Biochemist: The target is a spore coat protein from an unclassified Tissierella, possibly just one domain of it: MSDRKTLAPHETIQLRELMSNSILGYKNINASLPMVENPELKSFLTNALNSKKASIEEMHNFVNNIDME

The starting binder is an antibody Fv, with heavy (HC) and light (LC) chains numbered sequentially: VH: QVQLVQSGAEVKETGESLNISCKVSGNSFTNYYISWVRQMPGNGLEWMGRINPSDSLINYRPSFQGHVTISADKSTSTAYLQWRSLKASDTAMYYCAREGELPITELFSVEVIDIWGQGTMVTVSS VL: EIVMTQSPLTLPVTPGAPASISCRSSQSLRLSKSLNLLDWYLQKPGQSPQLLIYLYSHRFSGVPDRFSGSGSGTDFTLKISRVEAEDVGVYYCMQDYYLYDFGQGTRLEIK

Modelled complex:
């Protein structure tokens, strides 16, 4: 198995879309959170934000370890 | 090339209504948030609110909520900032600005306020 | 709302000298290790603001490499390695983590 981590062209496009959508999603939920009055929904969205942040960090770390070919 | 072209300067009196515009031209059909930013004479920049023209979702800075109305017309690619009743303290330069998608790496991009209109000076006398 | 505090508020600089502008946020702007949602703008006299740096360290297209951004979390710095006459204006940091908040601005002046 190659020591290099590479992506196929379609995987590159899919990852770009996933990562960009995740950042936008985080920012949009964060912006909307103060308008949420239901405490159960607010708690759910807060937990979703934390999960999204962790996912963004994992994807960012993954990308930083790939060779682009 | 994306350009934001704002309506011309306005001289108004306290109590009058006003609607200023920001027309987005250039690149196709990508939905961008459009923000409005106030700069009072001699002061810094103050973000007022934004609109997503595709679904008309609006976020206001709380201090501007109820005092101005932000709207957009998707068919003309134009955003609006409106007052029902102007105050002398509304005298300021008003900018519109859009969020563009800018690269971080070959794989990532982020939405950033990247392009600004030329500004609309609004002068309100009492 | 995130309070953005810049220092200094006025920065007189001899032409050719380096300049450094500090921006501090009341909350962390860190999304991940190298993703901090902090942008820098320059407003030259009589002009609209223009983007200089996005995501704390990425230069916008056309911005000279004498401009650089650094920092993390709540503390950020804009540096100009050699100030030129065309760099005069007001520099603003802006957080992009929770909607938008600008710092109060730093006026760069040639002395």
């Amino acid at each position: 198995m190659s020591d290099r981590k590479t992506l196929a062209p379609h995987e590159t496009i899919q990852l770009r879309e996933l990562m960009s959508n995740s950042i936008l999603g985080y920012k949009n939920i964060n912006a909307s959170l103060p308008m949420v009055e239901n405490p159960e929904l607010k708690s759910f969205l807060t937990n979703a934000l934390n999960s999204k942040k962790a996912s963004i960090e994992e994807m960012h770390n993954f990308v930083n370890n790939i060779d682009m070919e | 090339q994306v350009q934001l072209v704002q309506s011309g300067a306005e001289v108004k009196e306290t109590g009058e209504s006003l609607n200023i515009s920001c027309k987005v031209s250039g690149n196709s059909f990508t939905n961008y948030y459009i923000s409005w930013v106030r700069q009072m004479p001699g002061n810094g920049l103050e973000w007022m609110g934004r609109i997503n023209p595709s679904d008309s979702l609006i976020n206001y800075r709380p201090s501007f909520q109820g005092h101005v109305t932000i709207s957009a017309d998707k068919s003309t690619s134009t955003a609006y900032l409106q007052w029902r009743s102007l105050k002398a303290s509304d005298t300021a330069m008003y900018y519109c600005a859009r969020e563009g998608e800018l690269p971080i790496t070959e794989l990532f991009s982020v939405e950033v306020i990247d392009i600004w209109g030329q500004g609309t000076m609004v002068t309100v006398s009492s | 709302e995130i309070v953005m505090t810049q220092s200094p508020l006025t920065l007189p600089v001899t032409p050719g000298a380096p300049a450094s502008i500090s921006c501090r946020s009341s909350q962390s702007l860190r999304l991940s290790k190298s993703l901090n949602l902090l942008d820098w703008y320059l407003q030259k006299p009589g002009q609209s603001p223009q983007l200089l740096i996005y995501l704390y360290s990425h230069r916008f297209s056309g911005v000279p490499d004498r401009f650089s951004g650094s920092g993390s979390g709540t503390d950020f710095t804009l540096k100009i390695s050699r100030v030129e006459a065309e760099d005069v204006g007001v520099y603003y940091c802006m957080q992009d983590y929770y909607l938008y908040d600008f710092g109060q601005g730093t006026r760069l002046e040639i002395k």

What is the site like?

Structural biologist: It is mostly helical. The third HC loop meets a hydrophobic patch around target Met19, Val63 and Met68, while LC loops cover target Ile23, Tyr26, Lys27, Asn30 and His60. Every structure and outcome here comes from computation, not from an assay.

Biochemist: LC Ser32 touches target Glu57 and hydrogen-bonds to His60; LC Tyr97 bonds to target Tyr26 and Asn30. Would you class LC S32D+Y97D as affinity-enhancing, affinity-reducing or neutral?

Structural biologist: Neutral, as predicted, so the start remains the incumbent. Both aspartates keep those partners, and Asp97 adds side-chain bonding to target Asn30, which may offset losing the ring.

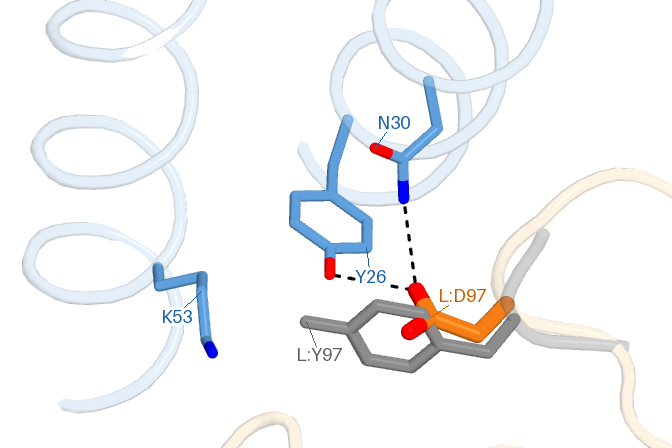
LC Y97D near target Tyr26 and Asn30, with the old side chain gray, the new orange and target residues blue. These views use one predicted model apiece and draw its polar contacts as dashes; the text goes by what most predictions agree on, which may be fewer bonds.

Biochemist: LC Leu31 nestles against target Ile23, Tyr26 and Ile56, next to LC Ser32. Would I regret ordering LC L31P+S32T?

Structural biologist: Probably; predicted binding gets worse. The mutant cannot be placed reliably. Proline could distort the loop and lose leucine's packing, though threonine may share the blame.

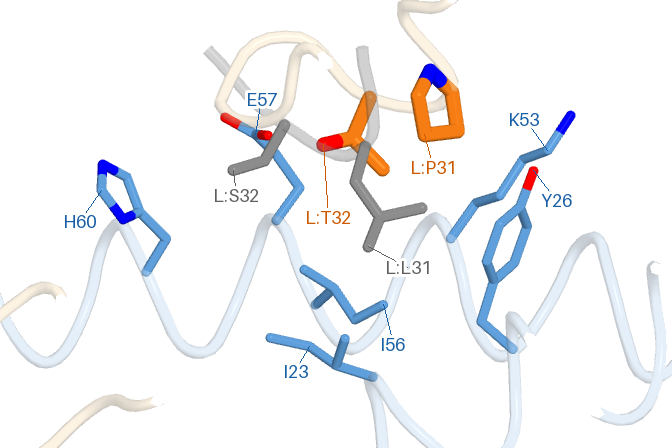
LC L31P+S32T near target Ile23, Tyr26, Ile56 and His60.

Biochemist: HC Arg50 grazes target Asn28 and Ala31, HC Leu107 rests against target Thr12, Val63 and Met68, and LC Ser34 bonds to target His60. Does HC R50W+L107S with LC S34F strengthen or weaken binding?

Structural biologist: It is predicted to weaken it, with no dependable pose. Serine plausibly leaves the hydrophobic patch uncovered, but either new aromatic could also interfere.

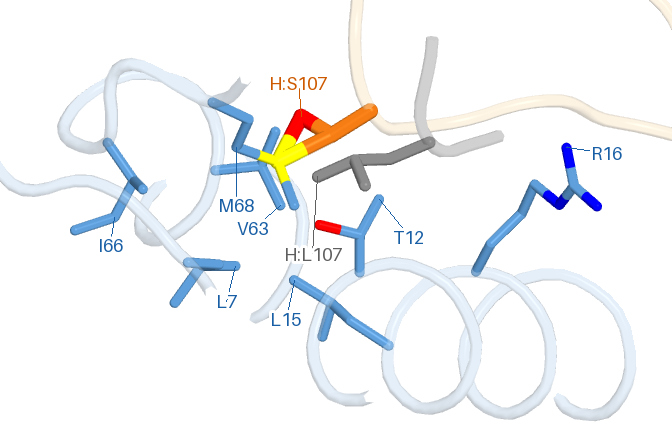
HC L107S near target Thr12, Val63 and Met68.

Biochemist: HC Glu106 touches target Met68 and makes a backbone bond to Arg16; HC Phe108 covers target Met19, His60 and Val63. How does HC E106K+F108L affect recognition?

Structural biologist: Modelled recognition looks essentially the same. Lys106 only brushes the target, and Leu108 contacts target Met19 and Ile23. A smaller hydrophobe apparently suffices there.

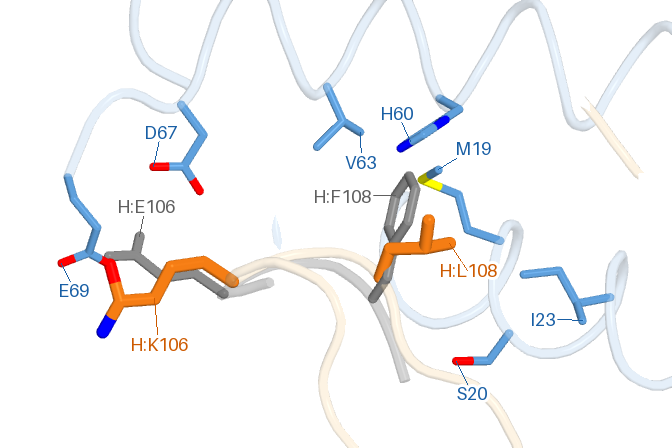
HC E106K+F108L near target Met19, Ile23 and Asp67.

Biochemist: HC Val110 skims target Ile23, and HC Leu107 and LC Tyr97 sit as before. If HC L107F+V110A with LC Y97F were the only difference from the incumbent, would binding remain the same?

Structural biologist: Yes, about the same in the prediction. Phe107 also reaches target Ile66, and Ala110 still skims Ile23. Phe97 keeps its packing against target Tyr26, so the lost hydroxyl seems dispensable.

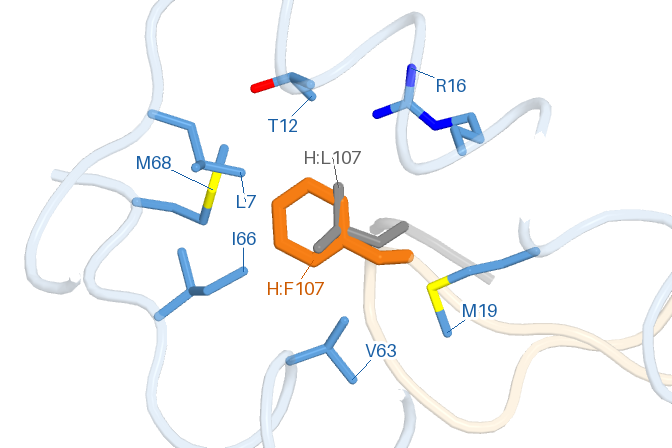
HC L107F near target Thr12, Val63, Ile66 and Met68.

Biochemist: LC Tyr98 lies across target Asn30, Ala31 and Pro34, and LC Leu99 touches Ala31. Suppose LC Y98S+L99V were present. Would the binder be poorer?

Structural biologist: No, it is predicted to be better and becomes the incumbent. Ser98 hardly reaches target Asn30, while Val99 keeps Ala31. HC Arg50 gains a bond to target Asn28, and LC Lys33 one to target His60. Perhaps shedding bulk lets the antibody settle differently.

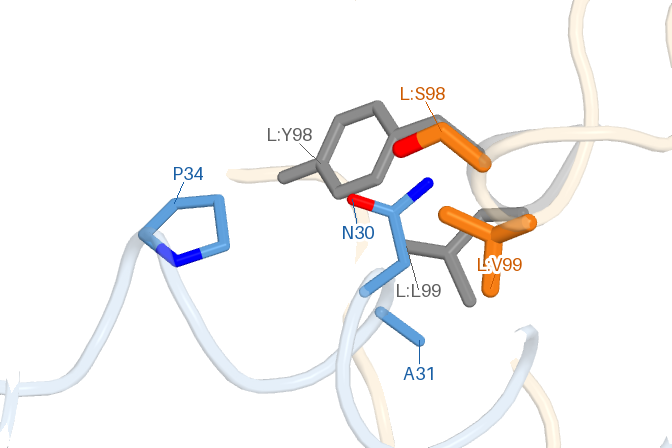
LC Y98S+L99V near target Asn30, Ala31 and Pro34.

Biochemist: HC Glu106 retains its backbone bond to target Arg16, and HC Leu107 touches target Val63 and Met68. How would you classify HC E106F+L107I?

Structural biologist: Predicted neutral, so it is not kept. Phe106 finds no lasting partner, while Ile107 contacts target Leu15, Arg16 and Val63. A loss and a gain may cancel.

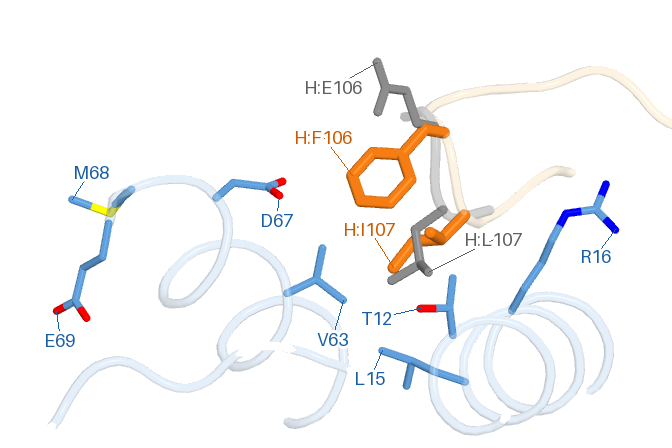
HC E106F+L107I near target Leu15, Arg16 and Val63.

Biochemist: LC Lys33 bonds through backbone to target His60, which LC Leu35 also touches. Is LC K33R+L35Y an order I'd regret?

Structural biologist: Probably; computed binding worsens. Arg33 bonds to target Glu57 instead, and Tyr35 reaches target Met19, Ile56 and His60. However, the bonds from LC Ser32 to His60 and HC Arg50 to target Asn28 disappear. The larger residues may displace their neighbours.

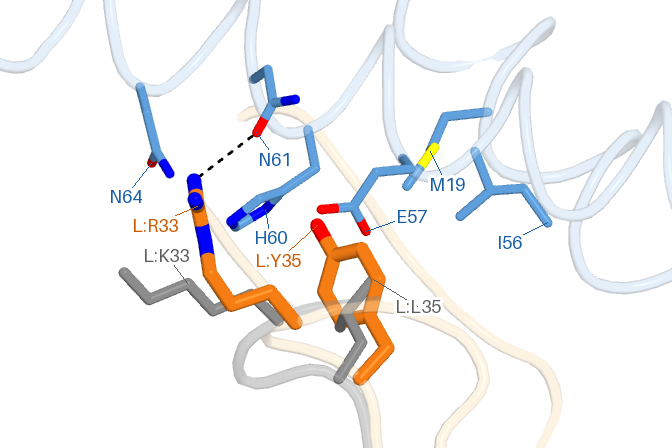
LC K33R+L35Y near target Met19, Ile56, Glu57 and His60.

Biochemist: HC Tyr33 now only grazes target Asn28, and LC Ser32 contacts target Glu57 and His60. Does HC Y33F with LC S32N strengthen or weaken binding?

Structural biologist: The prediction is weaker binding, with no trustworthy placement. Aspartate was tolerated at LC 32, so size alone is an unlikely cause, and the contacts don't settle it.

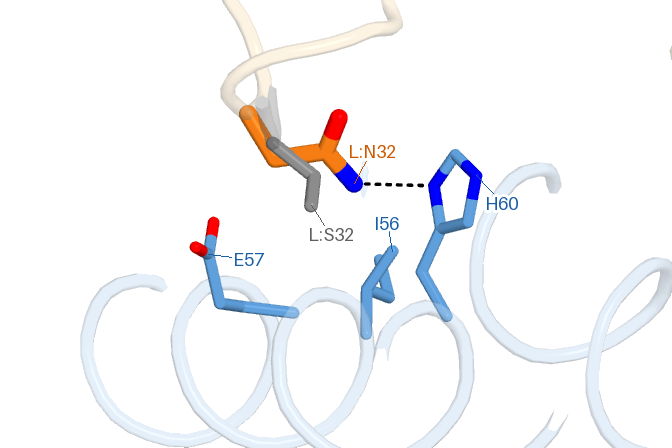
LC S32N near target Ile56, Glu57 and His60.

Biochemist: HC Leu107 touches target Val63 and Met68, HC Ser109 bonds to target Ser20, and LC Tyr97 to target Tyr26 and Asn30. What does HC L107I+S109R with LC Y97S do to recognition?

Structural biologist: Predicted recognition improves, giving a new incumbent. Ile107 spans target Thr12, Arg16, Val63 and Met68, neighbouring HC Phe108 gains target Leu15 and Met59, and Ser97 bonds to Asn30. Arg109 lies against target Arg16 despite their like charges. Better hydrophobic packing may outweigh that repulsion, though no single swap can claim the credit.

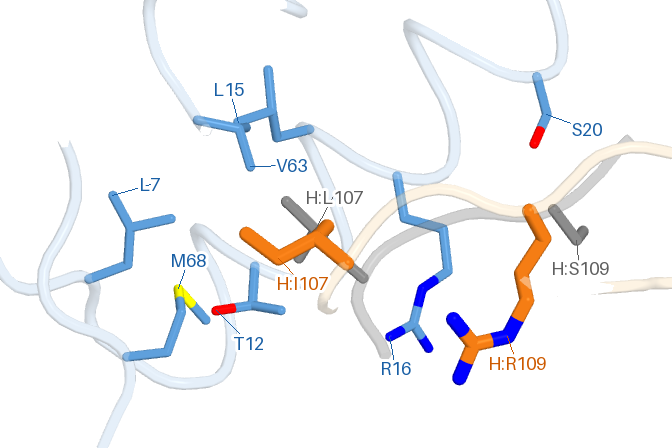
HC L107I+S109R near target Thr12, Arg16, Val63 and Met68.

Biochemist: HC Arg109 now leans on target Arg16, and LC Leu31 still meets target Ile23, Tyr26 and Ile56. With only HC R109W and LC L31Y changed, would binding remain the same?

Structural biologist: No, it is predicted to fall sharply, and no convincing pose emerges. Tyrosine may not fit leucine's niche, although tryptophan could also crowd the interface.

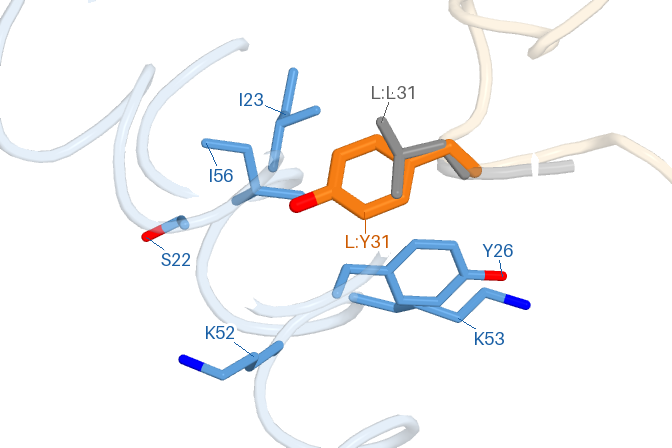
LC L31Y near target Ile23, Tyr26 and Ile56.

Biochemist: LC Leu35 touches target His60, and LC Val99 just reaches target Ala31. Suppose we had LC L35M+V99L. Would that be a poorer binder?

Structural biologist: No, a better one by prediction, and it takes over as incumbent. Met35 lightly contacts target Met19, Ile23, Ile56 and His60, Leu99 regains Ala31, and HC Val110 closes against target Ile23. Flexible methionine may suit this surface. Leucine's return also suggests that Ser98 drove the earlier gain.

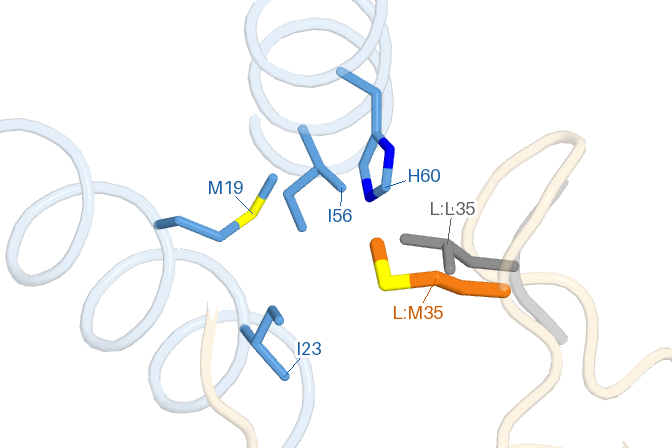
LC L35M near target Met19, Ile23, Ile56 and His60.

Biochemist: LC Leu31 holds target Ile23, Tyr26 and Ile56, and LC Ser97 bonds to target Asn30. Is LC L31V+S97F enhancing, reducing or neutral?

Structural biologist: Strongly affinity-reducing, as modelled. Val31 no longer reaches Ile23, Phe97 trades the side-chain bond for packing against Tyr26 and Asn30, and LC Arg30 loses its bond to target Lys53. Phe97 was tolerated earlier, so I suspect valine, although the background has changed.

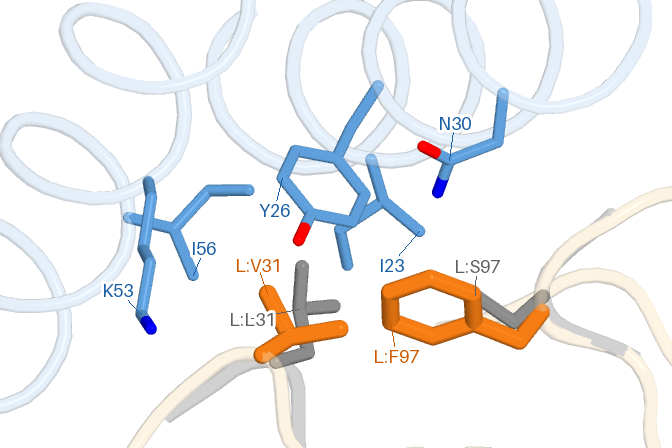
LC L31V+S97F near target Ile23, Tyr26, Asn30 and Ile56.

Biochemist: HC Thr105 brushes target His60, HC Ile107 spans target Thr12, Arg16, Val63 and Met68, and LC Arg30 makes a backbone bond to target Lys53. Would I regret HC T105K+I107Y with LC R30H?

Structural biologist: Probably; expected binding drops. Lys105 bonds to target Asn64 and His30 keeps the backbone bond, but Tyr107 retains only Val63, and HC Phe108 loses target Leu15 and Met59. Tyrosine's polar tip may suit this patch poorly.

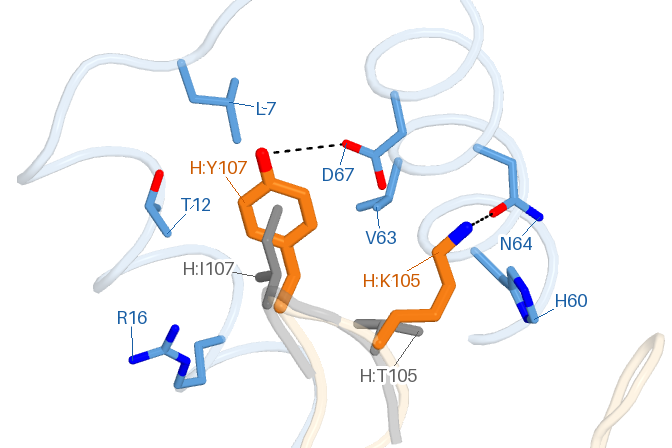
HC T105K+I107Y near target Arg16, Val63 and Asn64.

Biochemist: HC Ile107 covers that same patch, LC Met35 lies lightly by target Ile23 and His60, and LC Ser97 bonds to target Asn30. Does HC I107L with LC M35I+S97F strengthen or weaken binding?

Structural biologist: It is predicted to weaken it greatly, leaving no reliable pose. Leu107 and Phe97 were both accommodated earlier, so branched Ile35 is a suspect. Still, S97F has now featured in two large losses, and Ser97 may matter in this background.

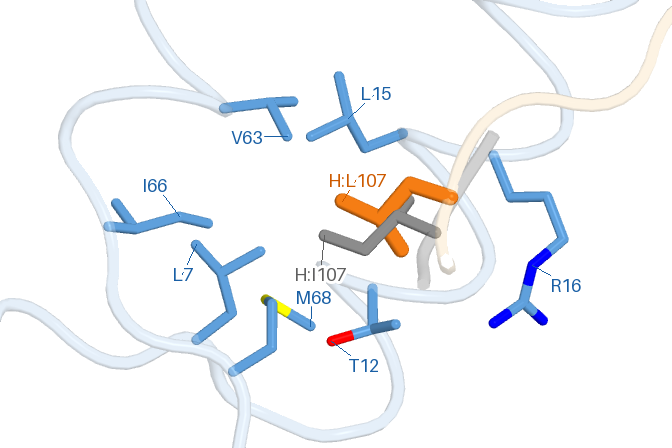
HC I107L near target Thr12, Arg16, Val63 and Met68.

Biochemist: HC Thr105 is still marginal to target His60, and LC Arg30 bonds to target Lys53. How does recognition respond to HC T105N with LC R30K?

Structural biologist: It improves in the prediction, and this becomes the incumbent. Asn105 grazes target His60 and Val63, Lys30 keeps the backbone bond, and LC Ser34 loses its bond to His60. These contacts don't explain the gain.

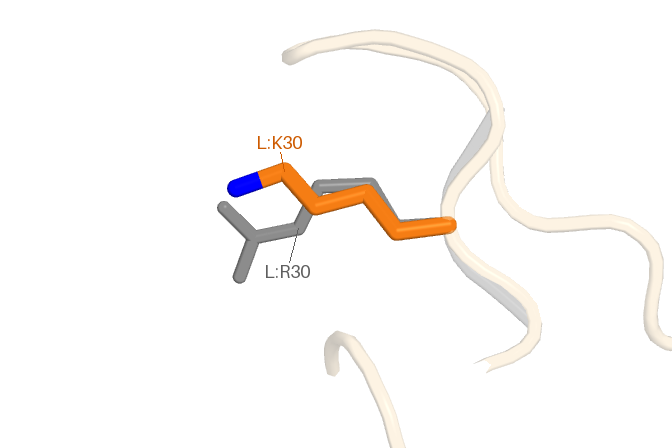
LC R30K, with no target residue close enough to be drawn.

Biochemist: HC Arg50 skims target Asn28, HC Leu57 has no lasting contact, and HC Glu106 meets target Arg16 and Met68. If HC R50K+L57F+E106F were the only difference, would binding remain the same?

Structural biologist: Yes, predicted binding holds about level, so the incumbent stays. Lys50 and Phe57 have no stable partners, and Phe106 keeps only Met68. These side chains seem peripheral.

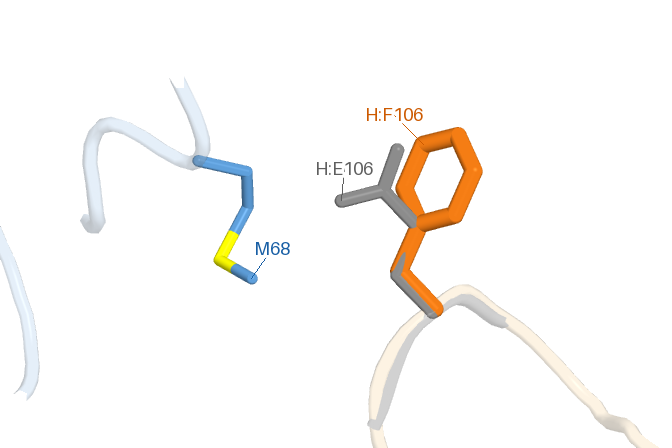
HC E106F near target Met68.

Biochemist: Which design comes out best overall?

Structural biologist: The one carrying HC T105N+L107I+S109R and LC R30K+L35M+Y97S+Y98S. Its predicted binding is far better than the start's, though the modelled interface is only moderately confident. Its sequence is: VH: QVQLVQSGAEVKETGESLNISCKVSGNSFTNYYISWVRQMPGNGLEWMGRINPSDSLINYRPSFQGHVTISADKSTSTAYLQWRSLKASDTAMYYCAREGELPINEIFRVEVIDIWGQGTMVTVSS VL: EIVMTQSPLTLPVTPGAPASISCRSSQSLKLSKSMNLLDWYLQKPGQSPQLLIYLYSHRFSGVPDRFSGSGSGTDFTLKISRVEAEDVGVYYCMQDSSLYDFGQGTRLEIK

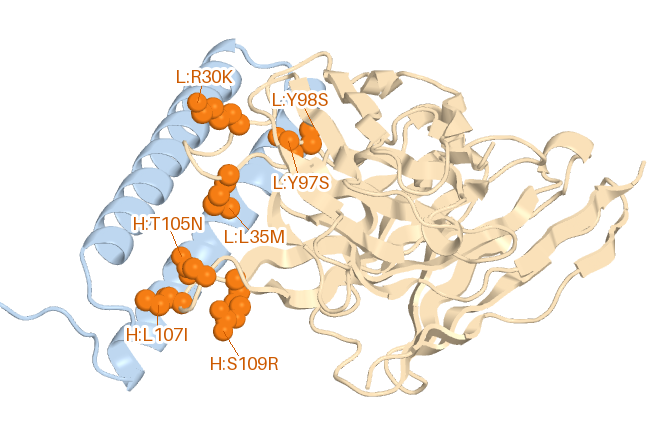
The final complex, with the target pale blue, the binder pale orange and side chains that differ from the start as orange spheres.

Biochemist: So what does this target want from a binder?

Structural biologist: The predictions favor hydrophobic side chains of the right shape. HC Ile107 and Phe108 cover the patch around target Met19, Val63 and Met68. LC Leu31 fits among target Ile23, Tyr26 and Ile56, with flexible LC Met35 nearby. On the polar side, they favor small serines at LC 97 and 98 beside target Asn30, with LC Leu99 against target Ala31. LC Asp96 keeps a salt bridge to target Lys27, though it was never varied, while HC 106 tolerates quite different residues.

Most swaps came in groups, so the cautions are inferences. Avoid replacing LC Leu31, since every mutant that did so lost predicted affinity, and be wary of serine or tyrosine at HC 107, tyrosine or isoleucine at LC 35, and phenylalanine in place of LC Ser97.